# Nanobody variants against a Pedobacter DUF1905 protein

The target is a DUF1905 domain-containing protein from Pedobacter.

Target sequence: MEQPIIDQLILLKKFPGKGGWTYAHIPGLSSKKGESFGMHKLKAILDEHEIEQLSLMPLGNGELFFPVKAEIRKMIGKEAGATIRVRLYTLEKEFNIQEEFMVCLADEPDAESNYRALSDADKQKYLQWIADASSTDLRIERIAEAVTRIACRQKVQF

Starting nanobody, numbered sequentially: EVQLQASGGGFVQPGGSLRLSCAASGATSSDSAMGWFRQAPGKEREFVSAIDVDDPDDHYYADSVKGRFTISRDNSKNTVYLQMNSLRAEDTATYYCAWWNFYSGYNYDLYWGQGTQVTVSS

Predicted complex (target, then binder):
Amino acid sequence: MEQPIIDQLILLKKFPGKGGWTYAHIPGLSSKKGESFGMHKLKAILDEHEIEQLSLMPLGNGELFFPVKAEIRKMIGKEAGATIRVRLYTLEKEFNIQEEFMVCLADEPDAESNYRALSDADKQKYLQWIADASSTDLRIERIAEAVTRIACRQKVQF
Amino acid sequence: EVQLQASGGGFVQPGGSLRLSCAASGATSSDSAMGWFRQAPGKEREFVSAIDVDDPDDHYYADSVKGRFTISRDNSKNTVYLQMNSLRAEDTATYYCAWWNFYSGYNYDLYWGQGTQVTVSS
Repeated sequence: MEQPIIDQLILLKKFPGKGGWTYAHIPGLSSKKGESFGMHKLKAILDEHEIEQLSLMPLGNGELFFPVKAEIRKMIGKEAGATIRVRLYTLEKEFNIQEEFMVCLADEPDAESNYRALSDADKQKYLQWIADASSTDLRIERIAEAVTRIACRQKVQF
Repeated sequence: EVQLQASGGGFVQPGGSLRLSCAASGATSSDSAMGWFRQAPGKEREFVSAIDVDDPDDHYYADSVKGRFTISRDNSKNTVYLQMNSLRAEDTATYYCAWWNFYSGYNYDLYWGQGTQVTVSS
């Protein structure tokens, strides 16, 4: 198991109002400029309970949260007002690819700004195309090609 | 795949009202939720309101909209609504519908609609 990107004690809170959801606010993790929220699927461990795939949601001001449903609360034996240990792990393939790609974009003139101007759908097309590479050599080749196309403002077509 | 179609945005004066709707297709109607998020130009996306698909009495609001906005769901149409009253200039944003599931608490899939523009100005 790789090191978690978050390993913290988190106070379970409720949203105000009737029925209020129990949620966990992750203060040490913020959305990065240019990232699509669909790219932040994570593995989570709440105390000792594993969640294979967890999507974080925007709370506001770049901060993220997720709901903690009653079934999970029953399994961990905790409710709002209690603290839980939250460990979050990137899905290695998805996270590593995004980091590698962003580094390469930053190194090429105009590529990073052109990428940030793309729609979320077009950003996902590039990332999925790179992720679909069957080998490391092909992935490197696809990253280089994507950076070139973006710097030259070419159509997204794969 | 889940597809979401949001509508009902528009131009309104302060103090006015709008009603947003979001129809979901390809989504299951159990162990899931729908909600609204908004994003003003130059700002990060923020939570507005959500409703549990299985229990419409379980609905939630950000502090900034509590008492002014009401979320509801039409089970027969797999559609959620956001009634926005007493609108203010700071409510100006693109409003995004979202759907997500819980799969007995283990898996979260999160899907977004294209958004609908709400502009509150004199």

Every structure and binding outcome described here is a computational prediction, not a measurement.

## Mutant 1: L110A

With L110A in CDR3, predicted binding is weaker. The leucine only grazes target S55, L56 and M57, and alanine keeps just a faint touch on S55. Binder Y108 also loses its backbone hydrogen bond to target S55, so bulk at 110 may help position the loop.

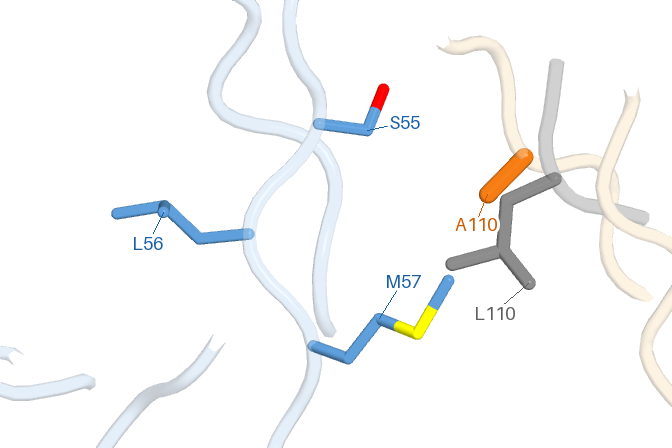
L110A beside target S55, L56 and M57, with the old side chain gray, the new one orange and the target blue. Here and below, any dashes link polar atoms that lie close in one sampled model; the text counts only contacts that most of the models share.

## Mutant 2: D52R

D52R, in CDR2, makes the nanobody much less likely to bind, by the model. The aspartate forms a salt bridge with target K69, whereas the mutant has no reliable pose. A long, positive side chain facing that lysine probably turns attraction into repulsion.

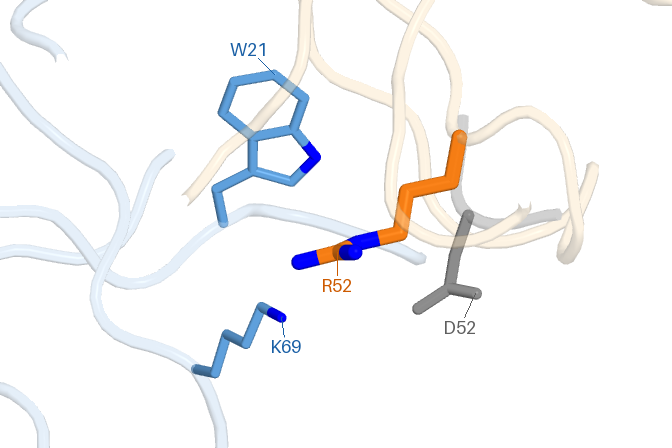
D52R with target W21 and K69.

## Mutant 3: F102K

Changing CDR3 by F102K sharply reduces predicted binding. The parent's ring lies against target P67 and K69, and with lysine the model cannot place the binder confidently. Lost packing and another positive charge near K69 could both contribute.

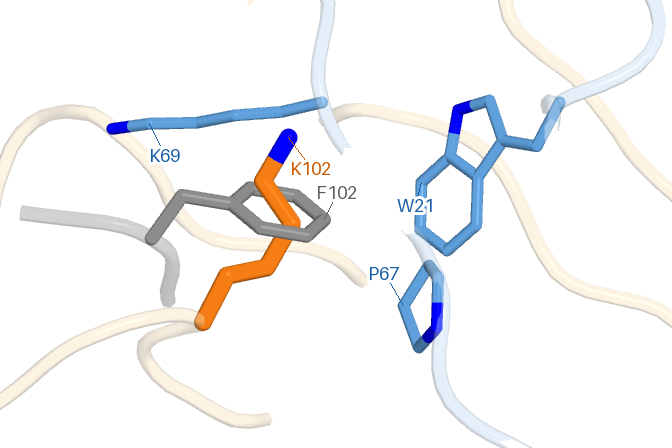
F102K with target W21, P67 and K69.

## Mutant 4: W100K and S104Y

Predicted binding is reduced when CDR3 takes W100K and S104Y. In the parent, W100 packs against target W21 and M57, while S104 only brushes target E71.

The mutant docks differently. K100 meets target E35 and F37 and hydrogen-bonds to the G38 and M39 backbone. Y104 lies against target I5, L29, H40 and L42, with hydrogen bonds to S30 and K32. Losing the tryptophan's broad nonpolar face may release the original pose, though the changes cannot be separated.

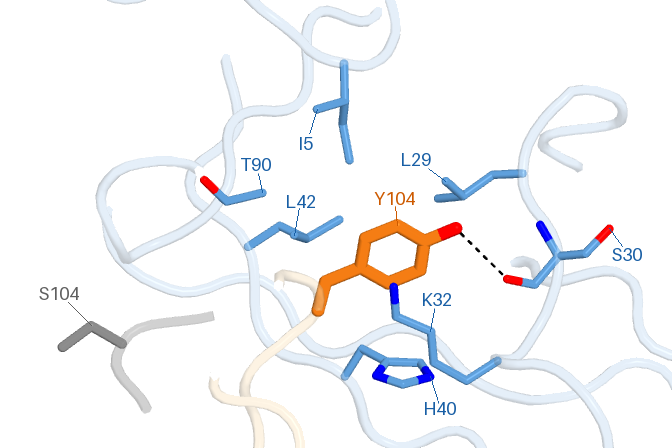
S104Y near target I5, L29, S30, K32, H40 and L42, with the old binder laid onto the new pose.

## Mutant 5: G105Y

G105Y, in CDR3, gives much weaker predicted binding. The glycine sits just within reach of target I51, E71 and I72, and tyrosine leaves no trustworthy pose. The ring may not fit there, or may disturb the loop's shape.

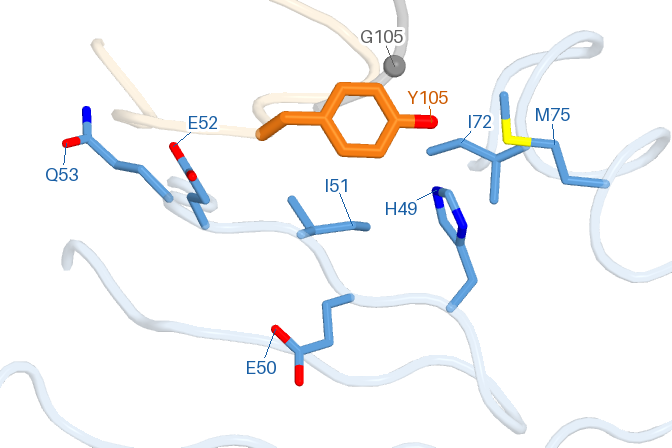
G105Y laid onto the earlier design's pose, near target H49 to Q53, I72 and M75.

## Mutant 6: F102N and G105S

With F102N and G105S in CDR3, predicted binding is essentially unchanged, and the parent stays. N102 keeps contact with target K69 but loses P67, while S105 settles against target E71. Binder D52 loses its salt bridge to K69, but binder D57 gains one to target K18, and binder Y108 adds packing on target I51 and K69. These gains and losses may cancel.

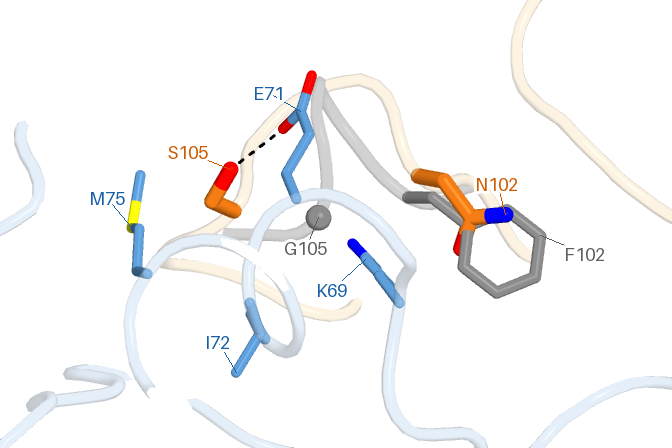
F102N and G105S near target K69, E71, I72 and M75, with the old binder laid onto the new pose.

## Mutant 7: W100A and F102D

The CDR3 pair W100A and F102D is far less likely to bind, by the model. The aromatic rings that cover target W21, M57, P67 and K69 are gone, and no dependable pose emerges. Aspartate might suit K69 in charge, but that apparently cannot replace so much nonpolar surface.

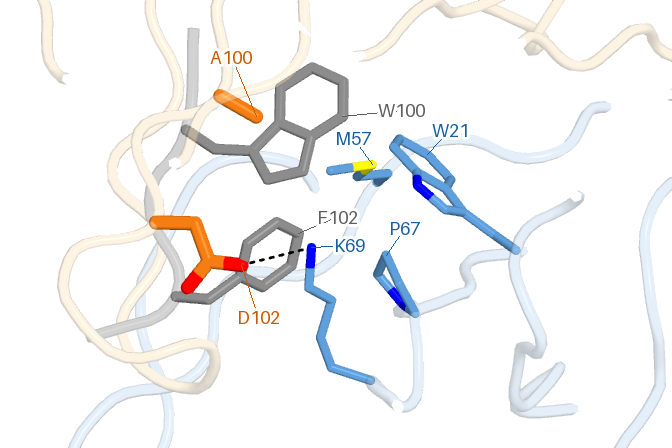
W100A and F102D with target W21, M57, P67 and K69.

## Mutant 8: F102E and Y108L

F102E with Y108L, both in CDR3, weakens predicted binding. E102 packs against target K69 and hydrogen-bonds to it through the backbone, but gives up P67 and forms no salt bridge. L108 keeps backbone bonds to target Q53 and S55 and packs on S55 and P67, but loses the tyrosine's contact with L54 and its hydrogen bond to the P67 backbone. Binder D52 also lets go of K69, and binder E44 of target N61, so the cost may be spread widely.

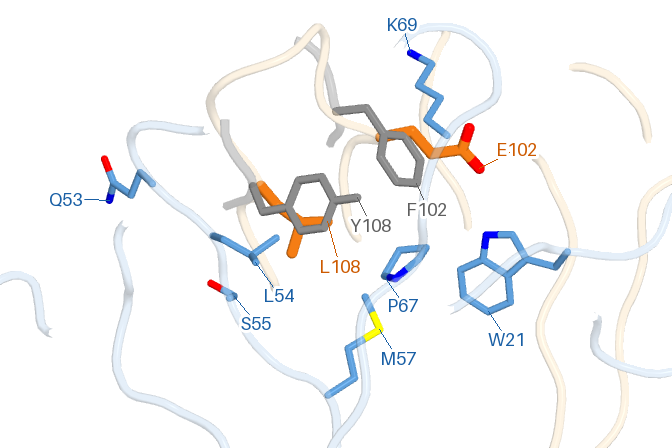
F102E and Y108L with target W21, Q53 to S55, M57, P67 and K69.

## Mutant 9: G105F

Predicted binding falls steeply with G105F in CDR3. The glycine's light contacts with target I51, E71 and I72 disappear, and the ring finds no lasting partner. The pose shifts, and binder Y108 loses its backbone bond to target S55. Together with G105Y, this suggests that the loop cannot accommodate an aromatic ring here.

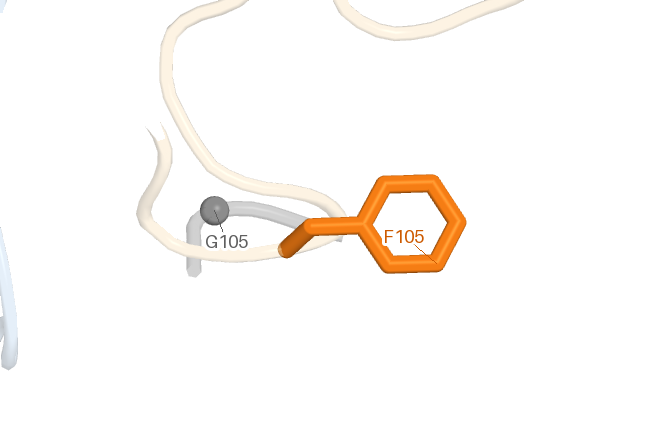
G105F, with the old binder laid onto the new pose and no target residue close enough to draw.

## Mutant 10: L110V

With L110V in CDR3, predicted binding is stronger, and this mutant becomes the parent. Where leucine skims target S55 to M57, valine packs properly against M57. Its compact, branched shape seems to suit this strand better than either leucine or alanine.

The loop's other contacts change too. Binder Y106, originally against target H49 and M75, now lies on I51, Q53, L54 and I72.

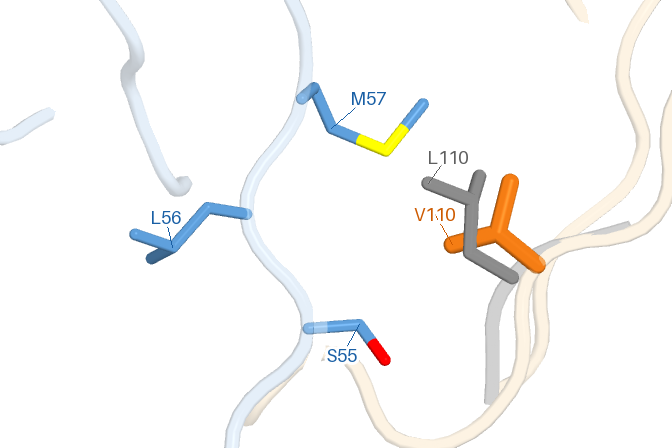
L110V with target S55, L56 and M57.

## Mutant 11: Y106E and Y108R

Introducing Y106E and Y108R into CDR3 reduces predicted binding. Y106 loses its largely nonpolar patch on the target, and Y108 loses its packing on target Q53 and backbone bonds to Q53 and S55. Neither new residue holds a stable contact, and the nanobody docks differently. Charged side chains may be too costly to bury here, although either change could be responsible.

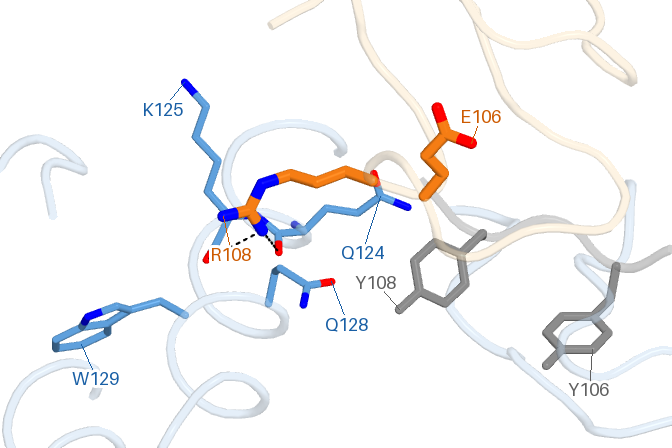
Y106E and Y108R near target Q124, K125, Q128 and W129, with the old binder laid onto the new pose.

## Mutant 12: Y106V and N107T

Y106V and N107T in CDR3 improve predicted binding, and both join L110V in the new parent. V106 keeps target L54 and trades I51, Q53 and I72 for F66. T107 preserves the asparagine's backbone pairing with target S55, but packs on M57 instead of S55 and P67. Binder G105 gains a backbone-to-backbone hydrogen bond with target K69. The compact, branched residues may let the loop lie closer to the target, with the credit belonging to the pair.

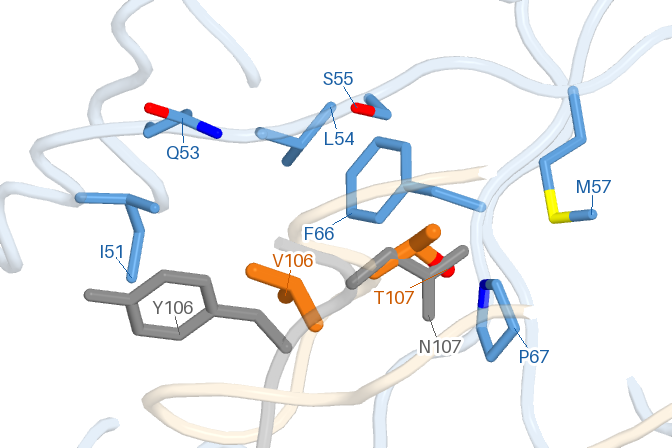
Y106V and N107T with target I51, Q53 to S55, M57, F66 and P67.

## Mutant 13: T107S and Y108N

After T107S and Y108N in CDR3, predicted binding is much weaker. The parent's backbone bonds from these positions to target Q53 and S55 vanish, as does packing on Q53 and M57. Instead, the S107 backbone bonds to target K41, which N108 only brushes. The pose shifts, and binder framework residues F37, E44 and R45 lose target M57, G62 and P58, respectively. The threonine methyl and tyrosine ring may together keep the backbone in register.

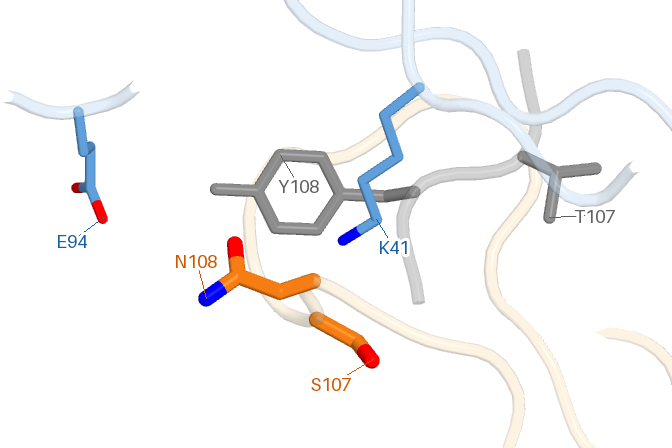
T107S and Y108N near target K41 and E94, with the old binder laid onto the new pose.

## Mutant 14: G105S and V110N

G105S and V110N in CDR3 leave the nanobody much less likely to bind, by the model. It adopts another pose, with the S105 backbone bonding to target Q53 rather than K69. N110 hydrogen-bonds to target S55 in place of valine's packing on M57. A polar amide is a plausible mismatch for methionine. Still, serine's earlier tolerance comes from a different loop context, so it may share the blame.

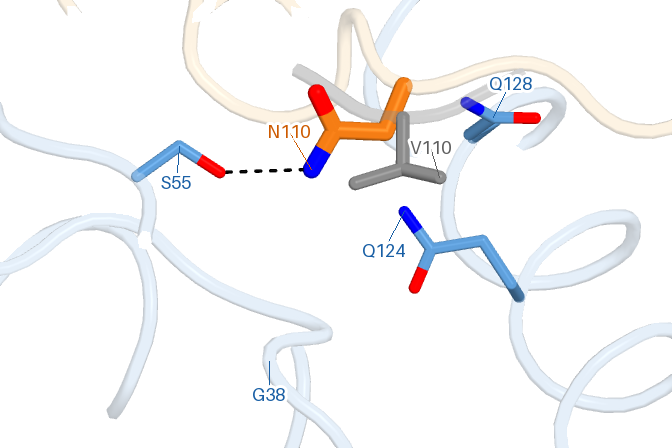
V110N near target G38, S55, Q124 and Q128, with the old binder laid onto the new pose.

## Mutant 15: D57Y

D57Y, in CDR2, leaves predicted binding about the same and is not carried forward. The aspartate hardly reaches target K18, and tyrosine makes no persistent contact, as expected for a peripheral position. Binder F47 loses its packing on target L59 without evident cost.

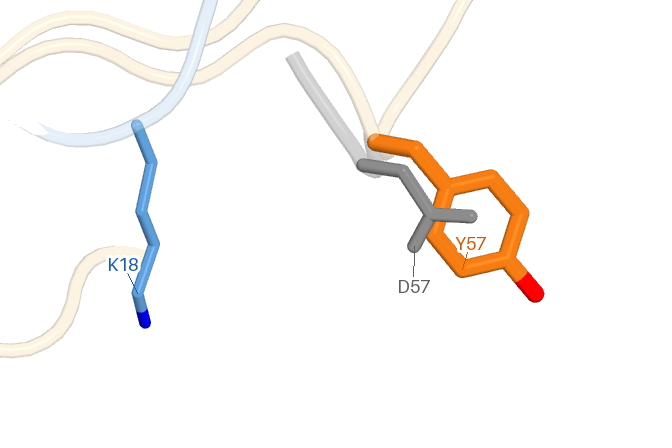
D57Y with target K18.

## What the predictions favor

The best design is mutant 12, carrying Y106V, N107T and L110V. Its interface is modelled with confidence, and its predicted binding is much stronger than the starting nanobody's.

Final sequence: EVQLQASGGGFVQPGGSLRLSCAASGATSSDSAMGWFRQAPGKEREFVSAIDVDDPDDHYYADSVKGRFTISRDNSKNTVYLQMNSLRAEDTATYYCAWWNFYSGVTYDVYWGQGTQVTVSS

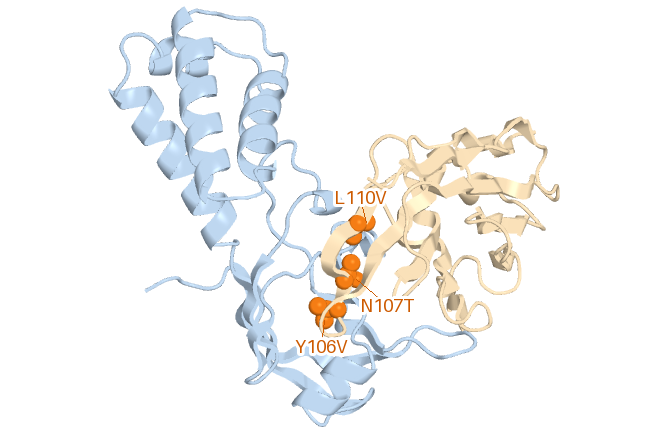
The final complex, with the target pale blue, the binder pale orange and the changed side chains as orange spheres.

The predictions favor nonpolar cover for target W21, M57, P58 and P67. Binder W100 and F102 supply it from CDR3, with A33, A50 and Y60 also surrounding W21. Framework F37, R45 and W112 meet target P58, while F47 packs on F15, L59 and F65 and bonds to the strand's backbone. These framework residues are untested, so their importance is inferred from contacts.

Further along CDR3, the model prefers compact, branched side chains: V106 against target L54 and F66, and T107 and V110 against M57. Position 105 should stay small, and tyrosine is favored at 108. Together they support backbone hydrogen bonds to target Q53, S55 and K69.

Acidic residues suit the target's lysines, with binder D31 and D52 pairing with K69, and D109 with K41. The predictions argue against positive charge at 52 or 102, aromatic rings at 105 and alanine at 110. They also disfavor combinations that remove W100 or Y108, or make 110 polar.